# A minibinder against a Limosilactobacillus winged helix-turn-helix regulator

The target was a winged helix-turn-helix transcriptional regulator from Limosilactobacillus, possibly a single domain of it. Its site combined helices and loops, with hydrophobic patches bordered by charged side chains.

Target sequence: MTKNYFISYNFLIHAVSGKWKPSIICALGLKERRYGELKRYFDDLYRVHVSEKVLTEELNQLINDQLVKRTGYPVVPPKVVYSLTADGLRMKKILIEMAEFSEELVASGKVTDVSFENGAAEMKELSHQQDIHTGND

Starting 94-residue binder: SRARVYRRLRYYDRAFDEIKKKDRELAEEYALLFGFAKLRLIELAGGDEKAISRAEAVLDAILESAAKQAGVDLSEVKDDGLSDEELERRYADQ

A model of the two together, with the target as the first chain:
């Protein structure tokens, strides 16, 4: 019985709610990685230090939500690799569509000033861009 | 082409590093947005030019906003002269 559409929608939002979770999903969608490779990739990508504690916590949450899988190989020394599950790949497609929409809004000139504080975007209203000029036609 | 995109990515990295030198705290506030926008552009390299241009517009907007707040003149960010082969090593296997 599917009676809680809002709850179903909210589950997806919460599953990717985290500072690094969208980036983890997208980076693992490019290729599978060991933890150290992922950490180094993020340090280079963001050009700032990425907290290992936070990255590990969010990676584990994605594993618990079955979007990421951790594969251990029976070798010496042990090899552990992270990759997307089938559901993780599907979630990446959704995130990419959201990113594409945002890119279109910026490129079209509908969004002209982007300022972010504490994970919140400051955006001018979309119609504001079209109404800024001084003409009354 | 992939080479043009990788050279643009190198410019974005240098520009962000200048912002970080001037105002580290501000750079840390923009880091998540900047990094994800770069990941998008890296993934798009070699693909649809309209999609690439839209992703570049996002990076341009991010850097313009951060540079304005930090007091960095982006026109003074110089090409560091890396070869196409060096750029490919840096960005292609991400």
């Amino acid at each position: 019985m599917t009676k809680n559409y809002f709850i179903s929608y909210n589950f997806l939002i919460h599953a990717v709610s985290g500072k690094w979770k969208p980036s983890i999903i997208c980076a693992l969608g490019l290729k599978e990685r060991r933890y150290g490779e992922l950490k180094r990739y993020f340090d280079d990508l963001y050009r700032v230090h990425v907290s290992e504690k936070v990255l590990t916590e969010e990676l584990n949450q994605l594993i618990n939500d079955q979007l990421v899988k951790r594969t251990g190989y029976p070798v010496v020394p042990p090899k552990v690799v992270y990759s997307l599950t089938a559901d993780g790949l599907r979630m990446k497609k959704i995130l990419i569509e959201m990113a594409e929409f945002s890119e279109e809004l910026v490129a079209s000139g509908k969004v002209t000033d982007v300022s972010f504080e504490n994970g919140a975007a400051e955006m001018k209203e979309l119609s504001h861009q079209q109404d800024i000029h001084t003409g009354n036609d | 082409s992939r080479a043009r995109v990788y050279r643009r990515l190198r410019y974005y990295d240098r520009a962000f590093d200048e912002i970080k030198k001037k105002d580290r705290e501000l750079a840390e506030e923009y880091a998540l947005l900047f990094g994800f926008a770069k990941l998008r552009l890296i993934e798009l390299a070699g693909g649809d030019e309209k999609a690439i241009s839209r992703a570049e517009a996002v990076l341009d907007a991010i850097l313009e906003s951060a540079a304005k707040q930090a007091g960095v003149d982006l026109s003074e960010v110089k090409d560091d002269g890396l070869s196409d082969e060096e750029l490919e090593r840096r960005y292609a296997d991400q």

All structures and binding outcomes here were computed, and none was measured. Each trial altered the incumbent, the best design so far. Residues belong to the binder unless marked as the target's.

## Helix 2 and the C-terminal tail

Trial 1 was D13E/A31S/L32I/D93R. D13 had formed a salt bridge with target R47, A31 had touched target V48, L32 had lain against target K19, W20 and Y46, and D93 had grazed target K31. Put simply, the set was predicted to make the binder stick less tightly. E13 lost the bridge and sat near the like-charged target D44, a plausible cost. S31 took over target Y46 from position 32, and R93 found no lasting partner.

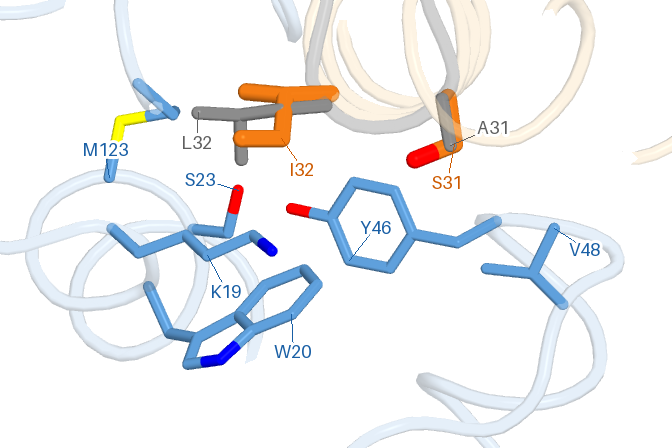
L32I and A31S near target K19, W20, Y46 and V48, with old side chains gray, new ones orange and target residues blue. Here and below, any dashes link polar atoms that lie close in one sampled model; the text follows the consensus of the predictions, so the two can differ.

Trial 2, L39G, replaced a leucine resting on target C26, A27 and L45. The modelled complex bound more tightly than the incumbent's, and L39G was carried forward. Glycine only brushed target Y41 and L45, but K38 gained a hydrogen bond to the backbone of target D44. Helix 2 may have settled differently, though the contacts did not clearly explain the gain.

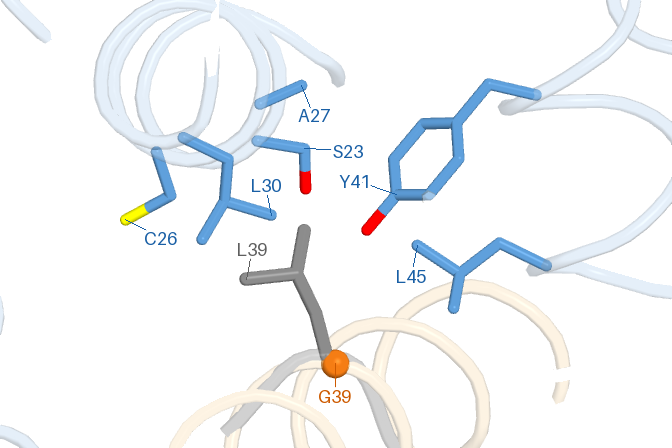
L39G beside target C26, A27, Y41 and L45.

Trial 3 was S65Q/Q94H. In the incumbent, S65 had no stable contact, while Q94 touched target Y41 and made a backbone hydrogen bond to target R33. When the pair was introduced, predicted binding was about the same. Q65 hydrogen-bonded to target D113 and the backbone of target V114, while H94 lost the tail's hydrogen bond, so gains and losses may have cancelled.

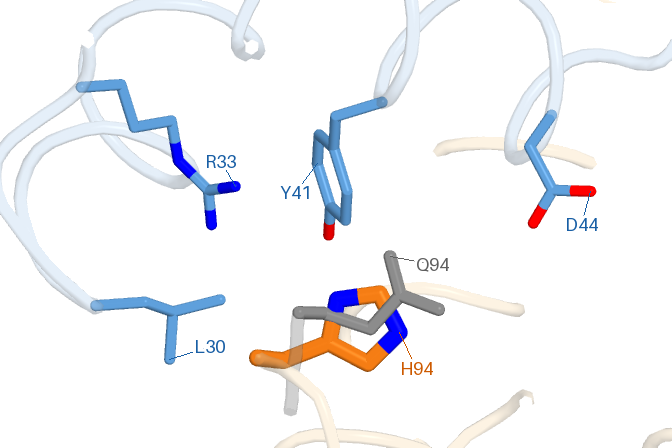
Q94H near target R33 and Y41.

Trial 4 was L32E/L33A/A61L/Q94H. L32 had contacted target K19, W20 and Y46, L33 target F116, and Q94 target R33 and Y41, while A61 had scarcely reached target V114. The variant's computed binding outperformed the incumbent's, and all four substitutions were kept. E32 retained only target K19, A33 lost contact, and H94 preserved the tail's interactions. On helix 3, L61 nestled against target V106, T112 and V114. That added burial was a likely contributor, though this trial did not isolate it.

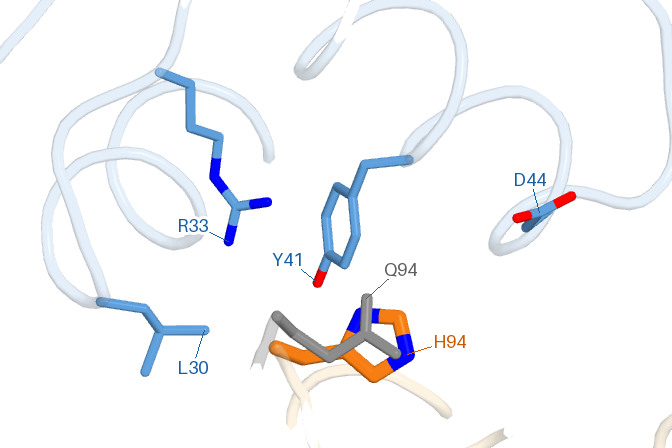
Q94H among target L30, R33, Y41 and D44.

## The contact faces of helices 2 and 3

Trial 5 was E43M/S65Q. E43 had touched target L30 and formed a salt bridge with target K92, and S65 had skimmed target V114. This form was predicted to grip the target about as tightly as the incumbent. M43 kept the packing without the bridge, perhaps offsetting the hydrogen bond from Q65 to the backbone of target V114.

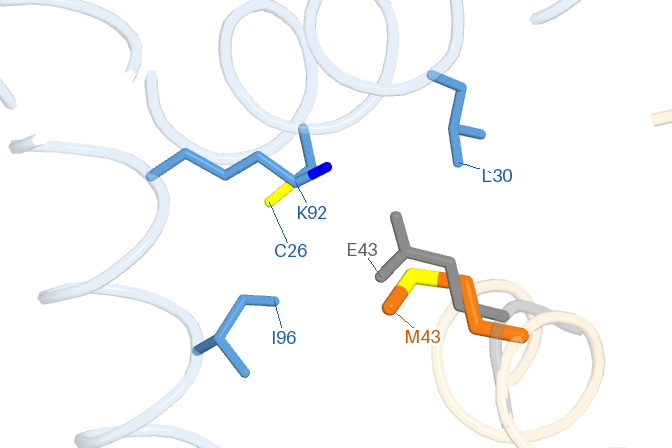
E43M near target L30 and K92.

Trial 6 was G39L/S65Q. G39 had lightly touched target Y41 and L45, and S65 target V114. With both substitutions, the binder was expected to bind more avidly, and it became the incumbent. L39 lay against target S23, C26, A27 and L45, and Q65 hydrogen-bonded to target D113, S115 and the backbone of target V114. In the tail, H94 let go while D93 formed a salt bridge with target R33. Since removing L39 had helped earlier and S65Q had appeared in two neutral pairs, their value probably depended on the surrounding sequence.

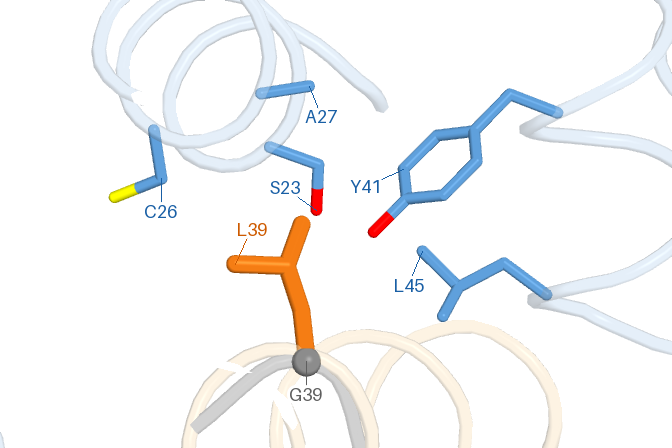
G39L beside target S23, C26, A27 and L45.

Trial 7 was D13Y/F36W/Q65N/D93M. D13 had touched target R47, F36 target P22, S23 and C26, Q65 target D113 through S115, and D93 target L30 and R33. In short, the modelled binder stuck far less tightly. Y13 and W36 retained the old partners, but the shorter N65 lost its hydrogen bonds and M93 disengaged. Those polar losses may have mattered, although no single substitution could be blamed.

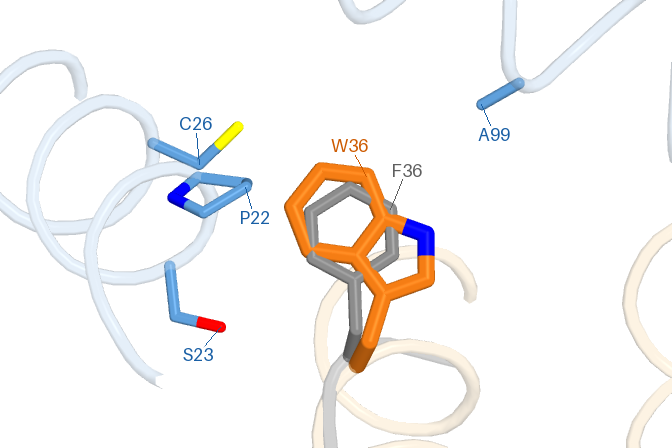
F36W against target P22, S23 and C26.

Trial 8 was A31D/G35M/R40K/V58W. A31 had touched target V48, G35 had grazed target L45 and Y46, R40 had engaged target I96 and E103, and V58 had met target E103 and V106. The predicted complex was far looser than the incumbent's. D31 and K40 added salt bridges with target K19 and E100, respectively, and M35 and W58 reached target aromatics. However, the binder shifted, and D13, F16 and E28 lost their packing at target R47 and V48. The extra bulk may have pushed it out of place.

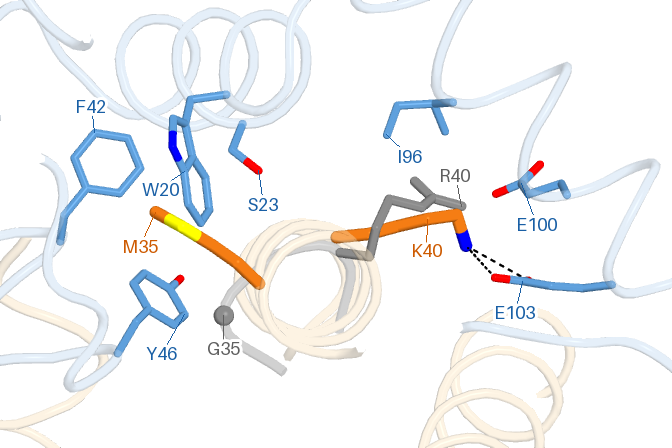
R40K and G35M with target W20, F42, Y46, E100 and E103.

## Charged borders of the site

Trial 9, K38H, replaced a lysine that leaned on target L45 and hydrogen-bonded to the backbones of target D44 and L45. When histidine was introduced, the computed complex was weaker. H38 kept the packing but neither bond, probably because it lacked lysine's reach.

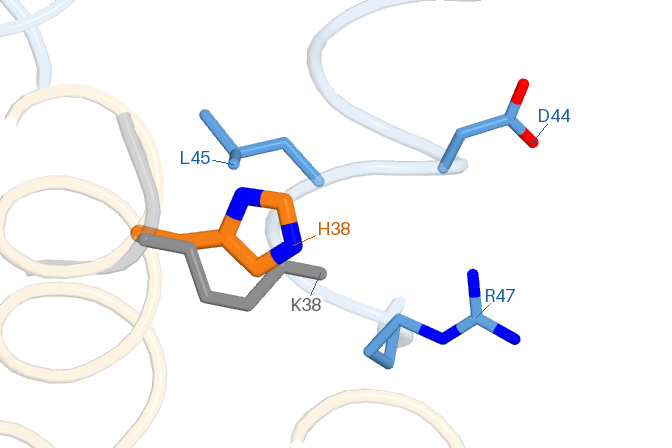
K38H near target D44, L45 and R47.

Trial 10 was I42P/R54W. I42 had brushed target Y41 and L45, and R54 had lain along target E103, E104 and A107. The variant's predicted binding fell far below the incumbent's. W54 kept the same neighbours, and P42 had no stable contact. Proline may have distorted helix 2, and tryptophan removed a positive charge beside two glutamates, so either could have contributed.

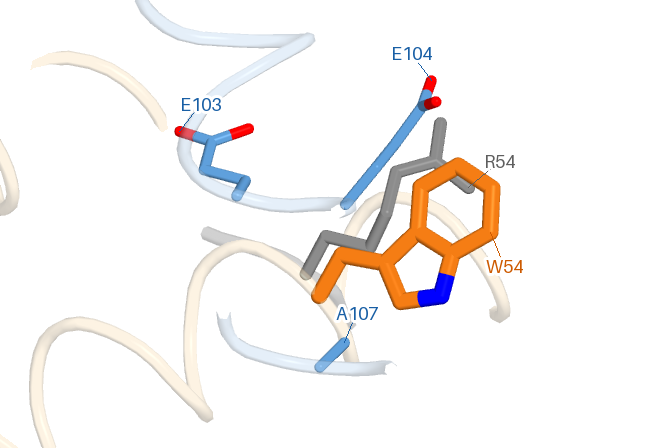
R54W beside target E103, E104 and A107.

Trial 11, K38R, again changed the lysine bonded to the backbones of target D44 and L45. The arginine form gripped less tightly in the model. R38 formed a salt bridge with target D44 but lost both backbone bonds, suggesting that charge could not replace lysine's geometry. As with histidine, D93 also lost its bridge to target R33.

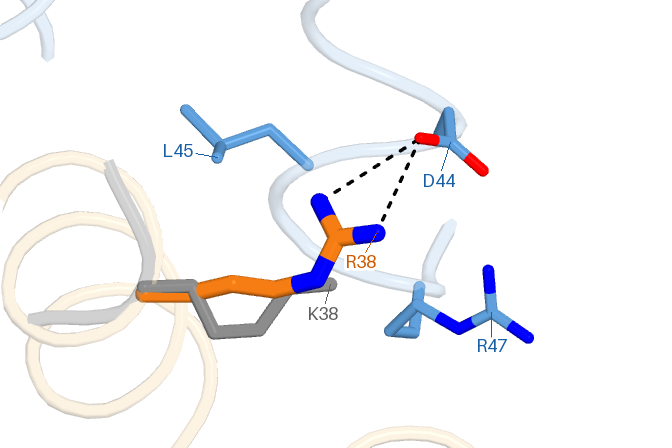
K38R near target D44, L45 and R47.

Trial 12 was D13L/D17A/Y30F/R54M. D13 had touched target R47, with which D17 formed a salt bridge. Y30 had met target V114, and R54 target E103, E104 and A107. With these substitutions, the binder was expected to bind far less avidly. A17 lost the bridge, F30 moved to target F116, and L13 and M54 retained their packing. Removing complementary charges on both borders was a plausible cause.

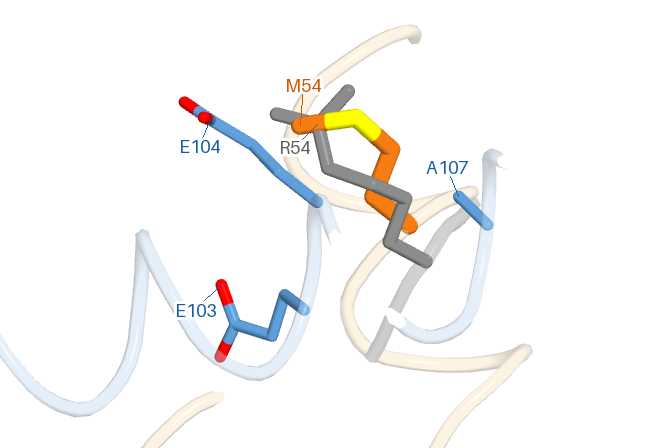
R54M beside target E103, E104 and A107.

Trial 13 was F36S/R40H/R54Q/A57M. F36 had covered target P22, S23 and C26, R40 had formed a salt bridge with target E103, R54 had lain beside it, and A57 had touched target A107. Put plainly, the binder was predicted to stick far less tightly. It could not be placed reliably, so its new contacts were unknown. Losing an aromatic ring and two arginines together may have left too little to hold it.

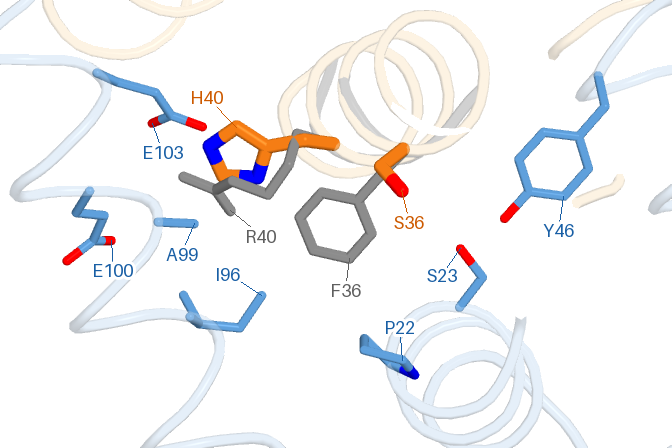
F36S and R40H laid onto the earlier design's pose, near target P22, S23, I96 and E103.

## Contacts along the target's loops

Trial 14 was K38F/Q65L. K38 had hydrogen-bonded to target D44 and L45, and Q65 to target D113 through S115. The modelled complex bound far less tightly than the incumbent's. F38 touched target L45 and L65 touched target D113, but neither side chain could form hydrogen bonds, which probably accounted for the drop.

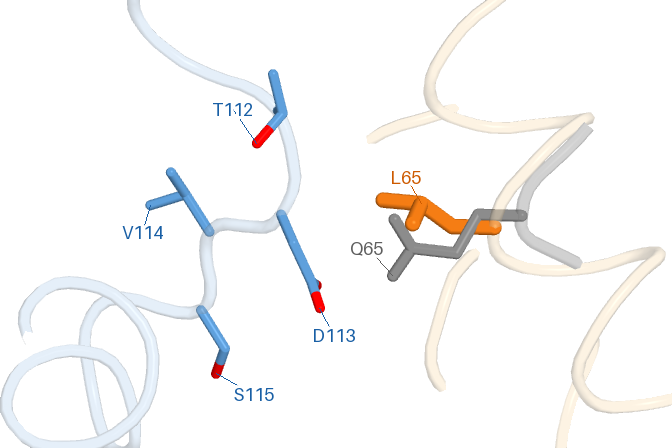
Q65L beside target D113, V114 and S115.

Trial 15 was I62F/D93T. I62 had rested on target V114, while D93 had touched target L30 and bridged to target R33. When both were introduced, the predicted complex was weaker. F62 and T93 kept the packing, but the bridge disappeared and L61 left target V114. Lost charge pairing or crowding by the ring could have been responsible.

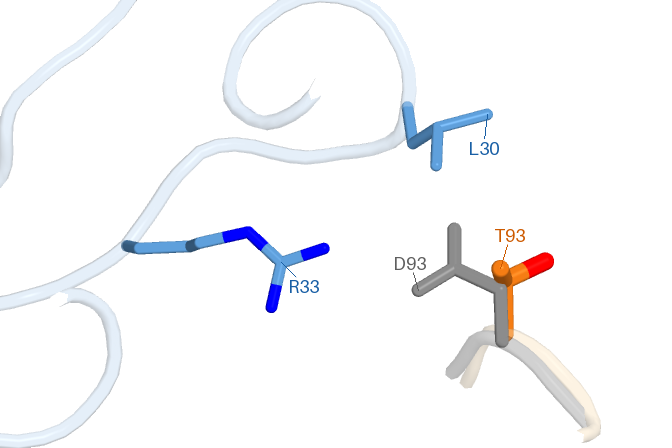
D93T near target L30 and R33.

Trial 16, G35F, changed a helix 2 glycine that only skimmed target L45 and Y46. The variant's computed binding underperformed the incumbent's. F35 contacted target S23, F42, L45 and Y46, but K38 lost its bond to target D44 and its packing against target L45. As with methionine in trial 8, bulk here seemed to disturb existing contacts.

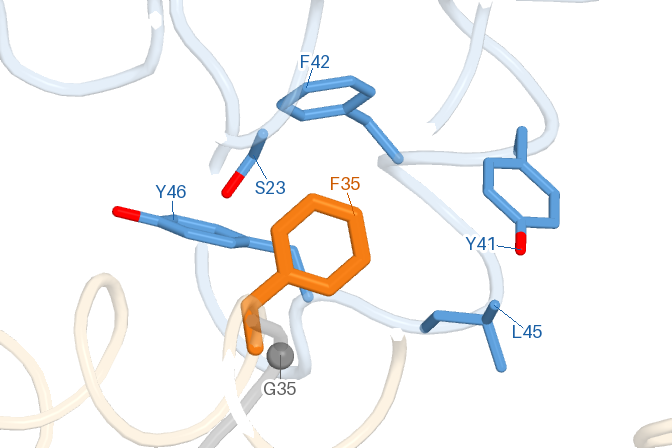
G35F among target S23, F42, L45 and Y46.

Trial 17 was K20A/S53A/L61A/L74V. K20 had hydrogen-bonded to the backbone of target R47, and L61 had contacted target V106, T112 and V114. S53 and L74 had no lasting partners on the target. This form was predicted to grip less tightly. A20 lost the bond, A61 hardly reached its patch, and A53 and V74 stayed unengaged. The result fitted a role for L61 without isolating it.

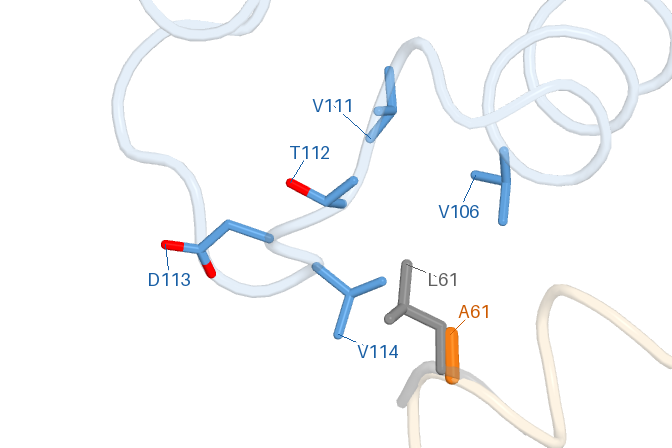
L61A beside target V106, T112 and V114.

## The whole interface

The best design came from trial 6 and was predicted to bind far better than the start. It carried L32E/L33A/A61L/S65Q/Q94H, with L39 restored.

Final sequence: SRARVYRRLRYYDRAFDEIKKKDRELAEEYAEAFGFAKLRLIELAGGDEKAISRAEAVLDLILEQAAKQAGVDLSEVKDDGLSDEELERRYADH

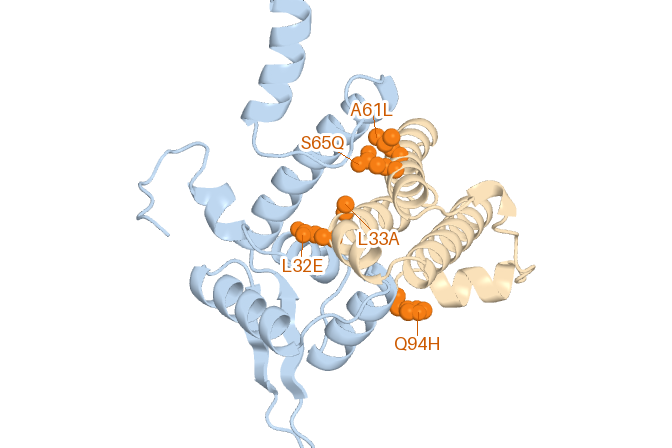
The final complex, with the target pale blue, the binder pale orange and side chains that differ from the start as orange spheres.

The predictions favored a hydrophobic centre, with F36 and L39 over target P22, S23, C26 and A27, and a second patch where L61 met target V106 and V114. Around these they favored long hydrogen-bonding side chains: lysine at 38 for the backbones of target D44 and L45, and glutamine at 65 for target D113 through S115. They also favored complementary charges, with D17 facing target R47, D93 facing target R33, and R40 and R54 beside target E103.

Single substitutions argued against replacing K38 or putting a large ring at 35. Evidence from combined substitutions was less specific, but it disfavored proline in helix 2 and the removal of border charges. Added packing did not raise predicted affinity when it came at the expense of the hydrogen bonds from K38 or Q65.